# Changing a minibinder against a Mytilus dehydrogenase/reductase

The target is dehydrogenase/reductase SDR family member 11 from the mussel Mytilus, and the sequence used may be just one domain of it. The binding site combines an exposed strand, neighbouring helices and loops, offering both backbone hydrogen bonds and hydrophobic surface. Every structure and outcome here is computed, and none rests on a binding measurement.

The target sequence: MKFFEVNVMALCLCTRESVKMMRANGVDDGHIININSLSGHRCGKAHFYSATKHAVTALTEGIRWELREINSHIKITSISPGLVKTNFAYTAVGEAAAEECYSTRQSLDPQDIANAIETVLSYPSHVQVSEMMIRPTEQVV

The starting minibinder, 80 residues long: MKDYIFKKNEDGSWELVGVRLYKPLSPEAGKASGHIVRRPEGKLIFRASPDNEILLEILRSMSSNPELLEELDSDDEELF

Each design makes changes to the binder and is compared with its parent, the best design so far.

## What does phenylalanine in place of Met62 do?

The change is predicted to be harmless, with no real gain, and the parent stays. From the binder's helix, methionine packs against the target's Ile117 and Glu118. The ring keeps both and adds Ala114, but binder Ile58 loses its own contact with Ala114. Either large hydrophobic side chain seems to suit this spot.

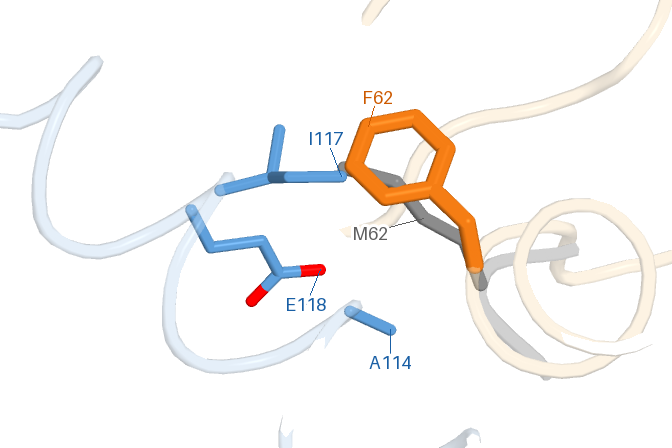
Phenylalanine in place of Met62 near Ala114, Ile117 and Glu118, with the old side chain gray, the new one orange and target residues blue. Here and below, any dashes link polar atoms that lie close in one sampled model; the description keeps to bonds found in a majority of the models.

## What about asparagine in place of Pro24, aspartate in place of His35 and asparagine in place of Ile54?

Predicted affinity decreases, and the changes are dropped. His35, on the binder's third strand, packs against the target's Cys14, Thr15 and Ile32 and hydrogen-bonds to Ser18; aspartate holds no steady contact. Asn24 loses a marginal touch, while Asn54 settles against the target's Thr86. Losing the histidine is a plausible cause, but the binder also docks differently, which blurs the comparison.

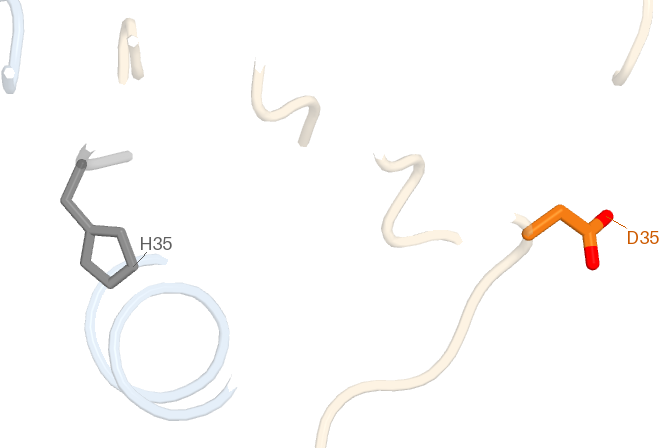
Aspartate in place of His35, with the old binder laid onto the new pose and no target residue near enough to draw.

## How do valine in place of Phe46, valine in place of Arg47 and arginine in place of Ile58 fare?

This design scores far below the parent and has no reliable docked position. In the parent, fourth-strand Phe46 grazes the target's Ile117, and Arg47 contacts its Cys14 and Ser18. Ile58 sits against the target's Pro110, Ile113 and Ala114, a nonpolar patch probably ill suited to a charge. Any of the three changes could be responsible.

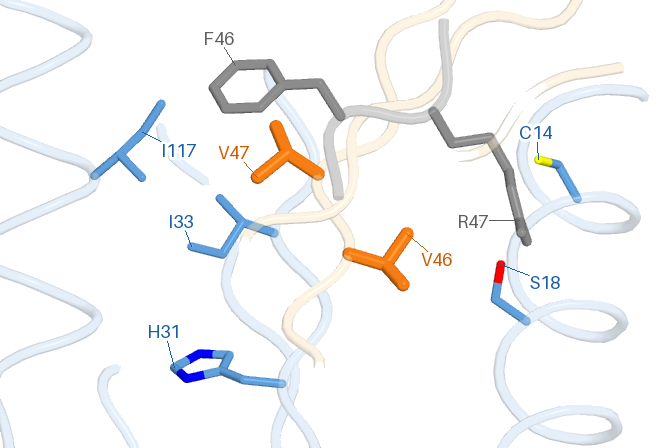
Valines in place of Phe46 and Arg47, laid onto the earlier pose near target Cys14, Ser18, His31, Ile33 and Ile117.

## What comes of glutamine in place of Ala29, aspartate in place of Ala32 and tyrosine in place of Glu57?

The modelled interface improves, and this becomes the parent. The two loop alanines had rested on the target's helix around Cys14. Gln29 now only brushes the target's Val6 and Ala10, while Asp32 packs against its Asn7 and Tyr49 and makes backbone hydrogen bonds with Asn7 and Lys53. Tyr57 keeps glutamate's packing on the target's Thr86, Asn87 and Pro110.

Binder Gly30 and Gly34 also gain backbone pairing with the target's Val6 and Ile35, respectively. A reseated loop may explain the gain, though no single change can claim it.

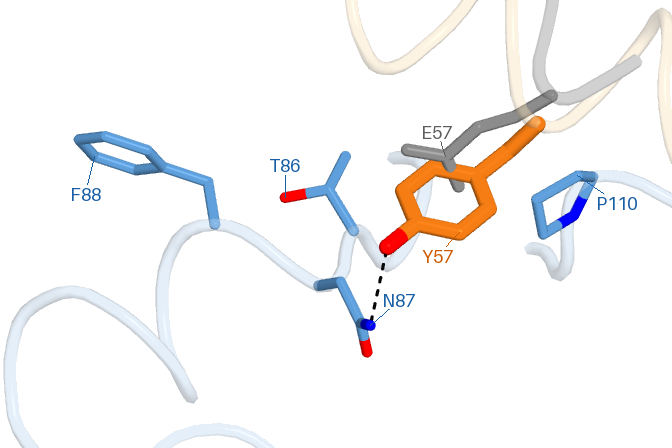
Tyrosine in place of Glu57, with target Thr86, Asn87, Phe88 and Pro110.

## What happens with proline in place of Gly30 and alanine in place of Leu44?

The pair is predicted to be very harmful, leaving no dependable model of the complex. Proline lacks an amide hydrogen and restricts the backbone, so it could disrupt the loop's pairing with the target's Val6. Leu44 only grazes the target's Leu121, but trimming it might weaken the binder's own fold.

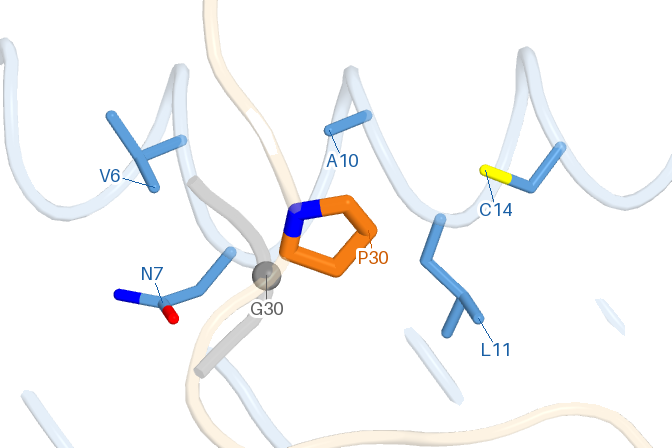
Proline in place of Gly30, with target Val6, Asn7, Ala10, Leu11 and Cys14.

## What do alanine in place of Gly34 and glutamate in place of Tyr57 do?

Predicted affinity holds about level, and the parent stays. Ala34 preserves the backbone bond to the target's Ile35 and adds packing there. Glu57 still reaches the target's Thr86, Asn87 and Pro110. Tyrosine therefore looks dispensable, unless the alanine is compensating for its loss.

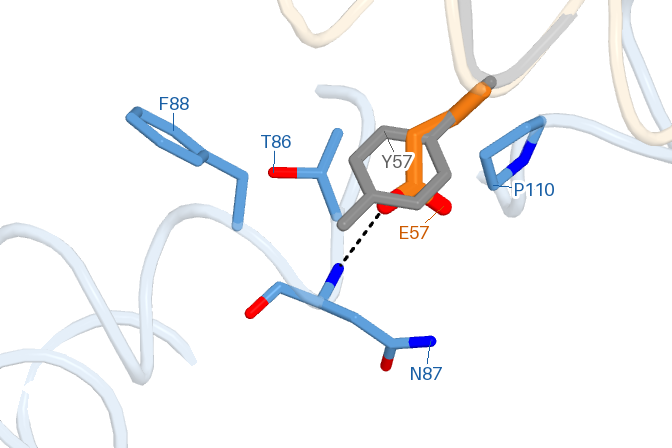
Glutamate in place of Tyr57, with target Thr86, Asn87, Phe88 and Pro110.

## How does valine in place of Leu55 fare?

The modelled interface deteriorates sharply. Leucine extends from the binder's helix to the target's Ile35, a contact the shorter valine cannot hold. Binder Asp32 and Met62 also lose packing. Valine is hydrophobic too, so reach and shape probably matter, and its branching near the backbone is less comfortable in a helix.

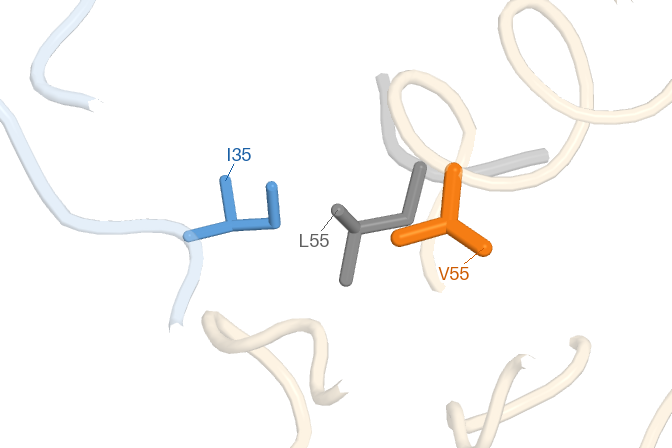
Valine in place of Leu55, beside target Ile35.

## What about leucine in place of Ile54 and alanine in place of Ser61?

This design scores above the parent and replaces it. Leu54 keeps isoleucine's contact with the target's Val84 but gives up Thr86. Ala61 packs on the target's Pro110 as well as Gln111, which serine already touched. These differences are modest; both new residues also favor helices, which may contribute.

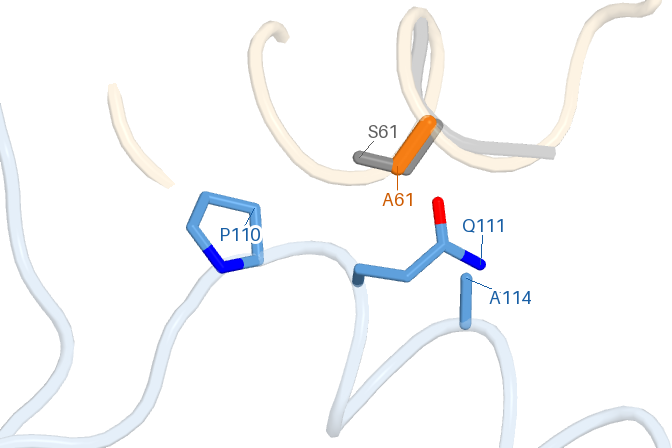
Alanine in place of Ser61, with target Pro110, Gln111 and Ala114.

## What follows from asparagine in place of Gly34, threonine in place of Pro40 and isoleucine in place of Ala61?

Predicted affinity decreases steeply. Asn34 loses the backbone bond to the target's Ile35 and meets its Leu11 instead. At the strand's far end, Thr40 keeps the target's Val27 but loses Asp29. Ile61 adds the target's Ala114, yet the binder shifts and its Tyr22 leaves the target's Glu17. Extra bulk at position 34 or 61 may be displacing it.

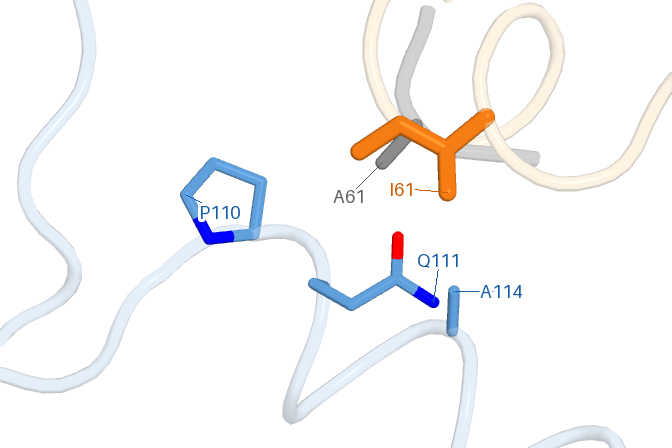
Isoleucine in place of Ala61, with target Pro110, Gln111 and Ala114.

## What does glutamine in place of Glu41 do?

It is predicted to be harmless and brings no advantage, so it is not kept. Neither side chain at this loop position steadily touches the target, which likely explains why removing the charge matters so little.

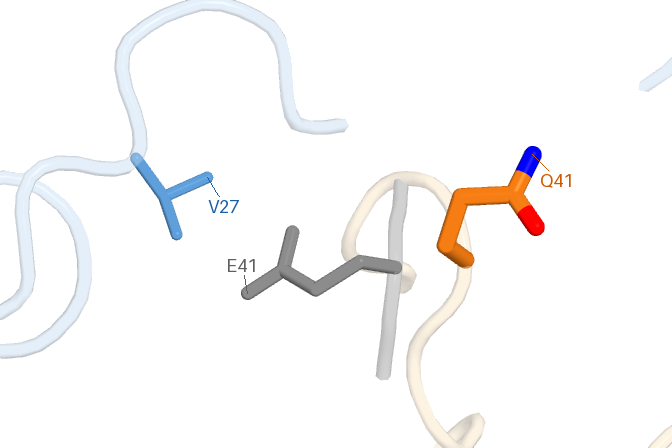
Glutamine in place of Glu41, near target Val27.

## How do leucine in place of Tyr22 and lysine in place of Leu55 fare?

The design falls far below the parent. Tyr22, on the second strand, packs against and hydrogen-bonds to the target's Glu17; leucine has no hydroxyl and loses contact. Lys55 still reaches the target's Ile35, but brings a charge to a hydrophobic partner, and binder Gly34 loses its backbone bond there. Both changes could be costly.

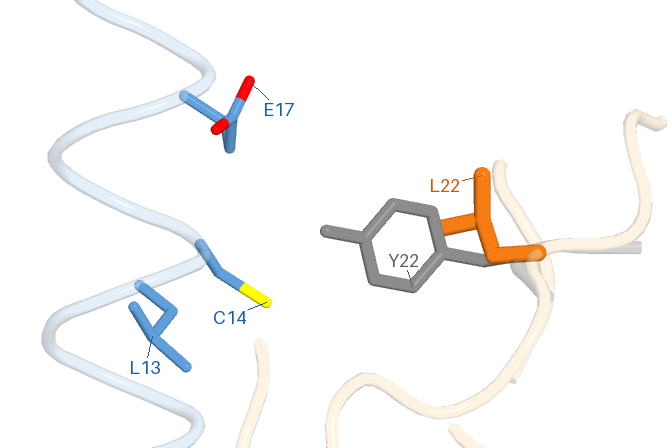
Leucine in place of Tyr22, with target Leu13, Cys14 and Glu17.

## What happens with glutamine in place of Arg38?

The change is predicted to be harmful. Both versions of this third-strand residue pair with the backbone of the target's His31 and pack on its Leu121, so the contacts do not explain the loss. Arginine's charge or length may matter.

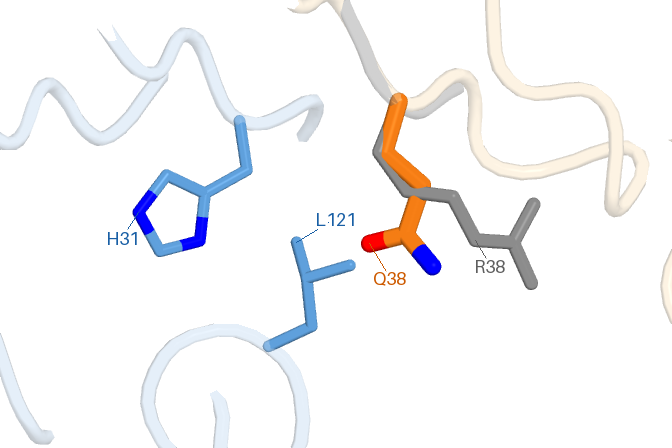
Glutamine in place of Arg38, with target His31 and Leu121.

## What about valine in place of Gln29, valine in place of Ile36 and isoleucine in place of Arg38?

The modelled interface deteriorates. Val29 trades the target's Val6 for Ala10. The two strand positions keep their backbone bonds, and Ile38 even adds packing, but Val36 loses isoleucine's contacts with the target's Ile33, Ile35 and Ile117. That loss is a likely contributor, as is removing Arg38, which was costly on its own.

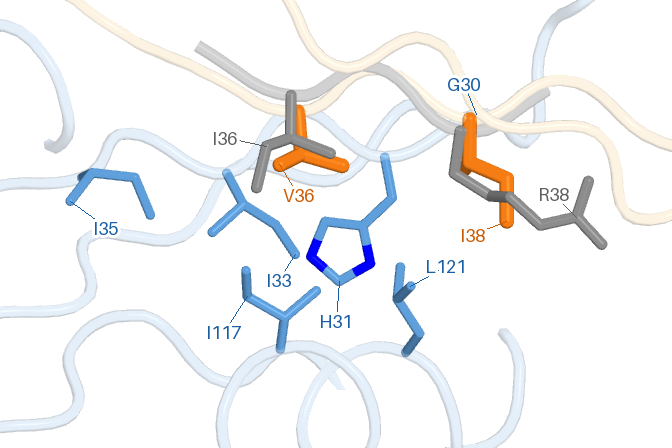
Valine in place of Ile36 and isoleucine in place of Arg38, with target Gly30, His31, Ile33, Ile35, Ile117 and Leu121.

## What do valine in place of His35 and glutamate in place of Tyr57 do?

Predicted affinity decreases greatly. In the parent, His35 packs on the target's Cys14 and Thr15 and hydrogen-bonds to its Ser18, Asn34 and Cys14 backbone. Valine cannot make such side-chain bonds and touches only the target's Ile35. Glu57 keeps much the same neighbours as tyrosine and was tolerated earlier, so suspicion falls mainly on position 35.

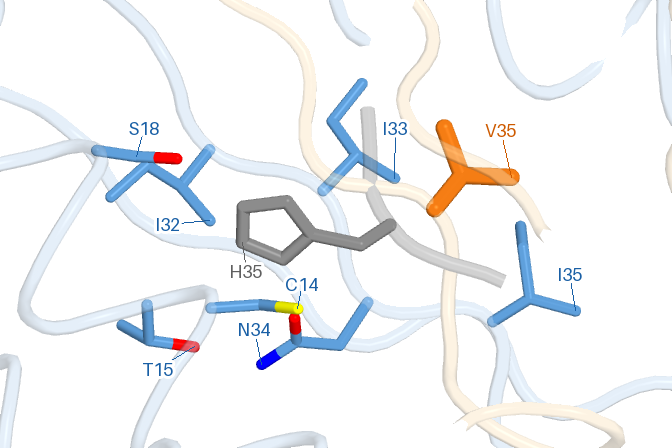
Valine in place of His35, with target Cys14, Thr15, Ser18 and Ile32 through Ile35.

## What comes of lysine in place of Ile36 and valine in place of Arg47?

Together they are predicted to be severely harmful, and no convincing complex emerges. Lysine would put a charge among the target's Ile33, Ile35 and Ile117. Valine cannot form the salt bridge that Arg47 makes with the target's Glu17 in this parent. Their separate costs remain unknown.

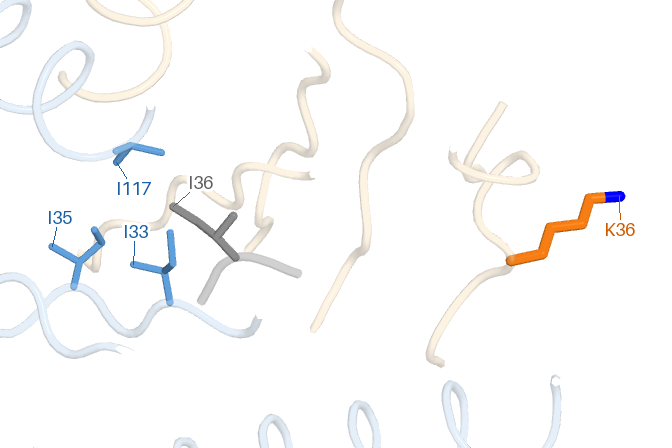
Lysine in place of Ile36, laid onto the earlier pose beside target Ile33, Ile35 and Ile117.

## How does tryptophan in place of Arg39 fare?

It is predicted to be helpful and is carried forward. From the third strand, arginine packs only on the target's Met22, whereas tryptophan spreads across Met21, Met22, Asn25 and Val27. A broad aromatic ring plausibly suits this largely nonpolar surface better. Binder Arg38 also gains a hydrogen bond to the backbone of the target's Asp29, although binder Lys8 loses a salt bridge to the target's Glu118.

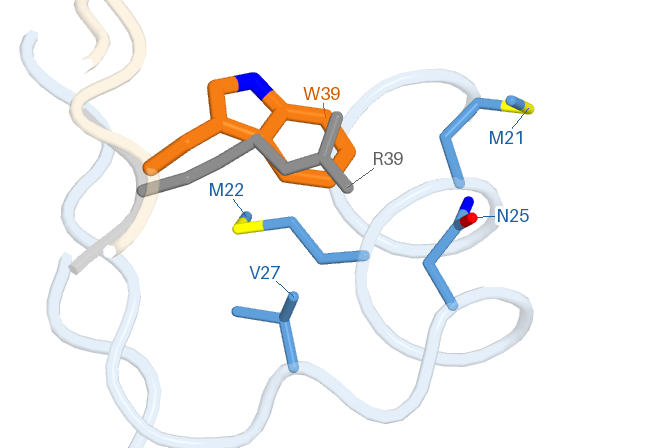
Tryptophan in place of Arg39, with target Met21, Met22, Asn25 and Val27.

## What happens with asparagine in place of Gly34 and isoleucine in place of Pro40?

The design scores far below its parent. Ile40 retains proline's contact with the target's Val27, but Asn34 again loses the backbone bond to the target's Ile35, and neighbouring Asp32 and His35 in the binder lose hydrogen bonds too. Position 34 may be too tight for asparagine, though both designs containing it also lack Pro40.

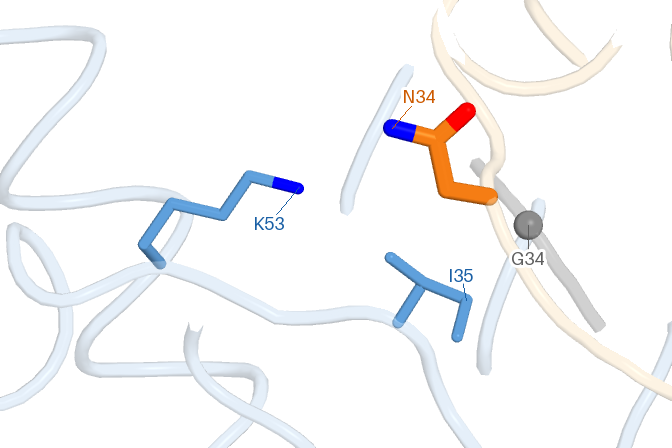
Asparagine in place of Gly34, with target Ile35 and Lys53.

## What do serine in place of Pro40 and methionine in place of Ile58 do?

Predicted affinity decreases, so the parent stands. The small, polar Ser40 loses the target's Val27, and binder Arg38 loses its bond to the target's Asp29. Met58 keeps the target's Ile113 but exchanges Pro110 for Ile35. A looser strand end or a poorer helix fit could account for the result.

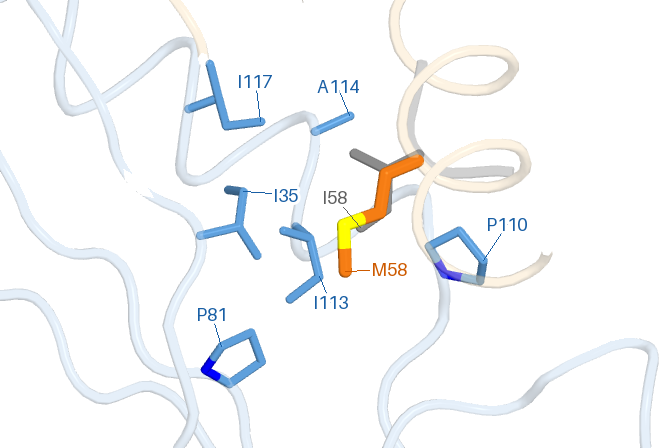
Methionine in place of Ile58, with target Ile35, Pro81, Pro110, Ile113, Ala114 and Ile117.

## The resulting binder

The best design is the one that introduced Trp39, and it also carries Gln29, Asp32, Leu54, Tyr57 and Ala61. It scores far above the starting binder, and its interface is predicted with confidence.

Its sequence: MKDYIFKKNEDGSWELVGVRLYKPLSPEQGKDSGHIVRWPEGKLIFRASPDNELLLYILRAMSSNPELLEELDSDDEELF

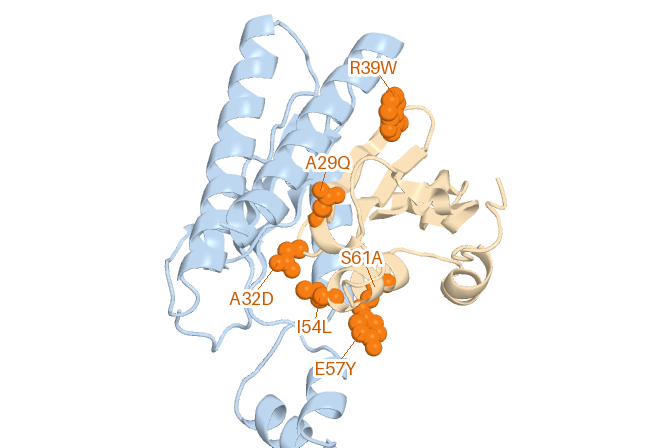
The whole final complex, with the target pale blue, the binder pale orange and side chains that differ from the start as orange spheres.

## What this target wants from a binder

The predictions favor a strand that pairs with the target's own, joining binder Gly34, Ile36 and Arg38 to the target's Ile35, Ile33 and His31. Along it, they favor glycine or alanine at 34, a hydrogen-bonding histidine at 35, a hydrophobic isoleucine at 36, arginine at 38 and proline at 40. The clearest single gain is tryptophan at 39, covering the patch around the target's Met22.

On the binder's helix, the favored side chains are mostly nonpolar: leucine at 54 and 55, isoleucine at 58, a small alanine at 61, and methionine or phenylalanine at 62. Position 57 appears to accept tyrosine or glutamate. Binder Tyr22 and Arg47 supply polar partners for the target's Glu17, and Asp32 holds the loop near the target's Tyr49 and Lys53.

The predictions argue most directly against valine at 55 and glutamine at 38. Less certainly, since these changes came in combinations, they discourage charges at 36, 55 and 58, proline at 30, asparagine at 34, and giving up Tyr22, His35, Pro40 or Arg47.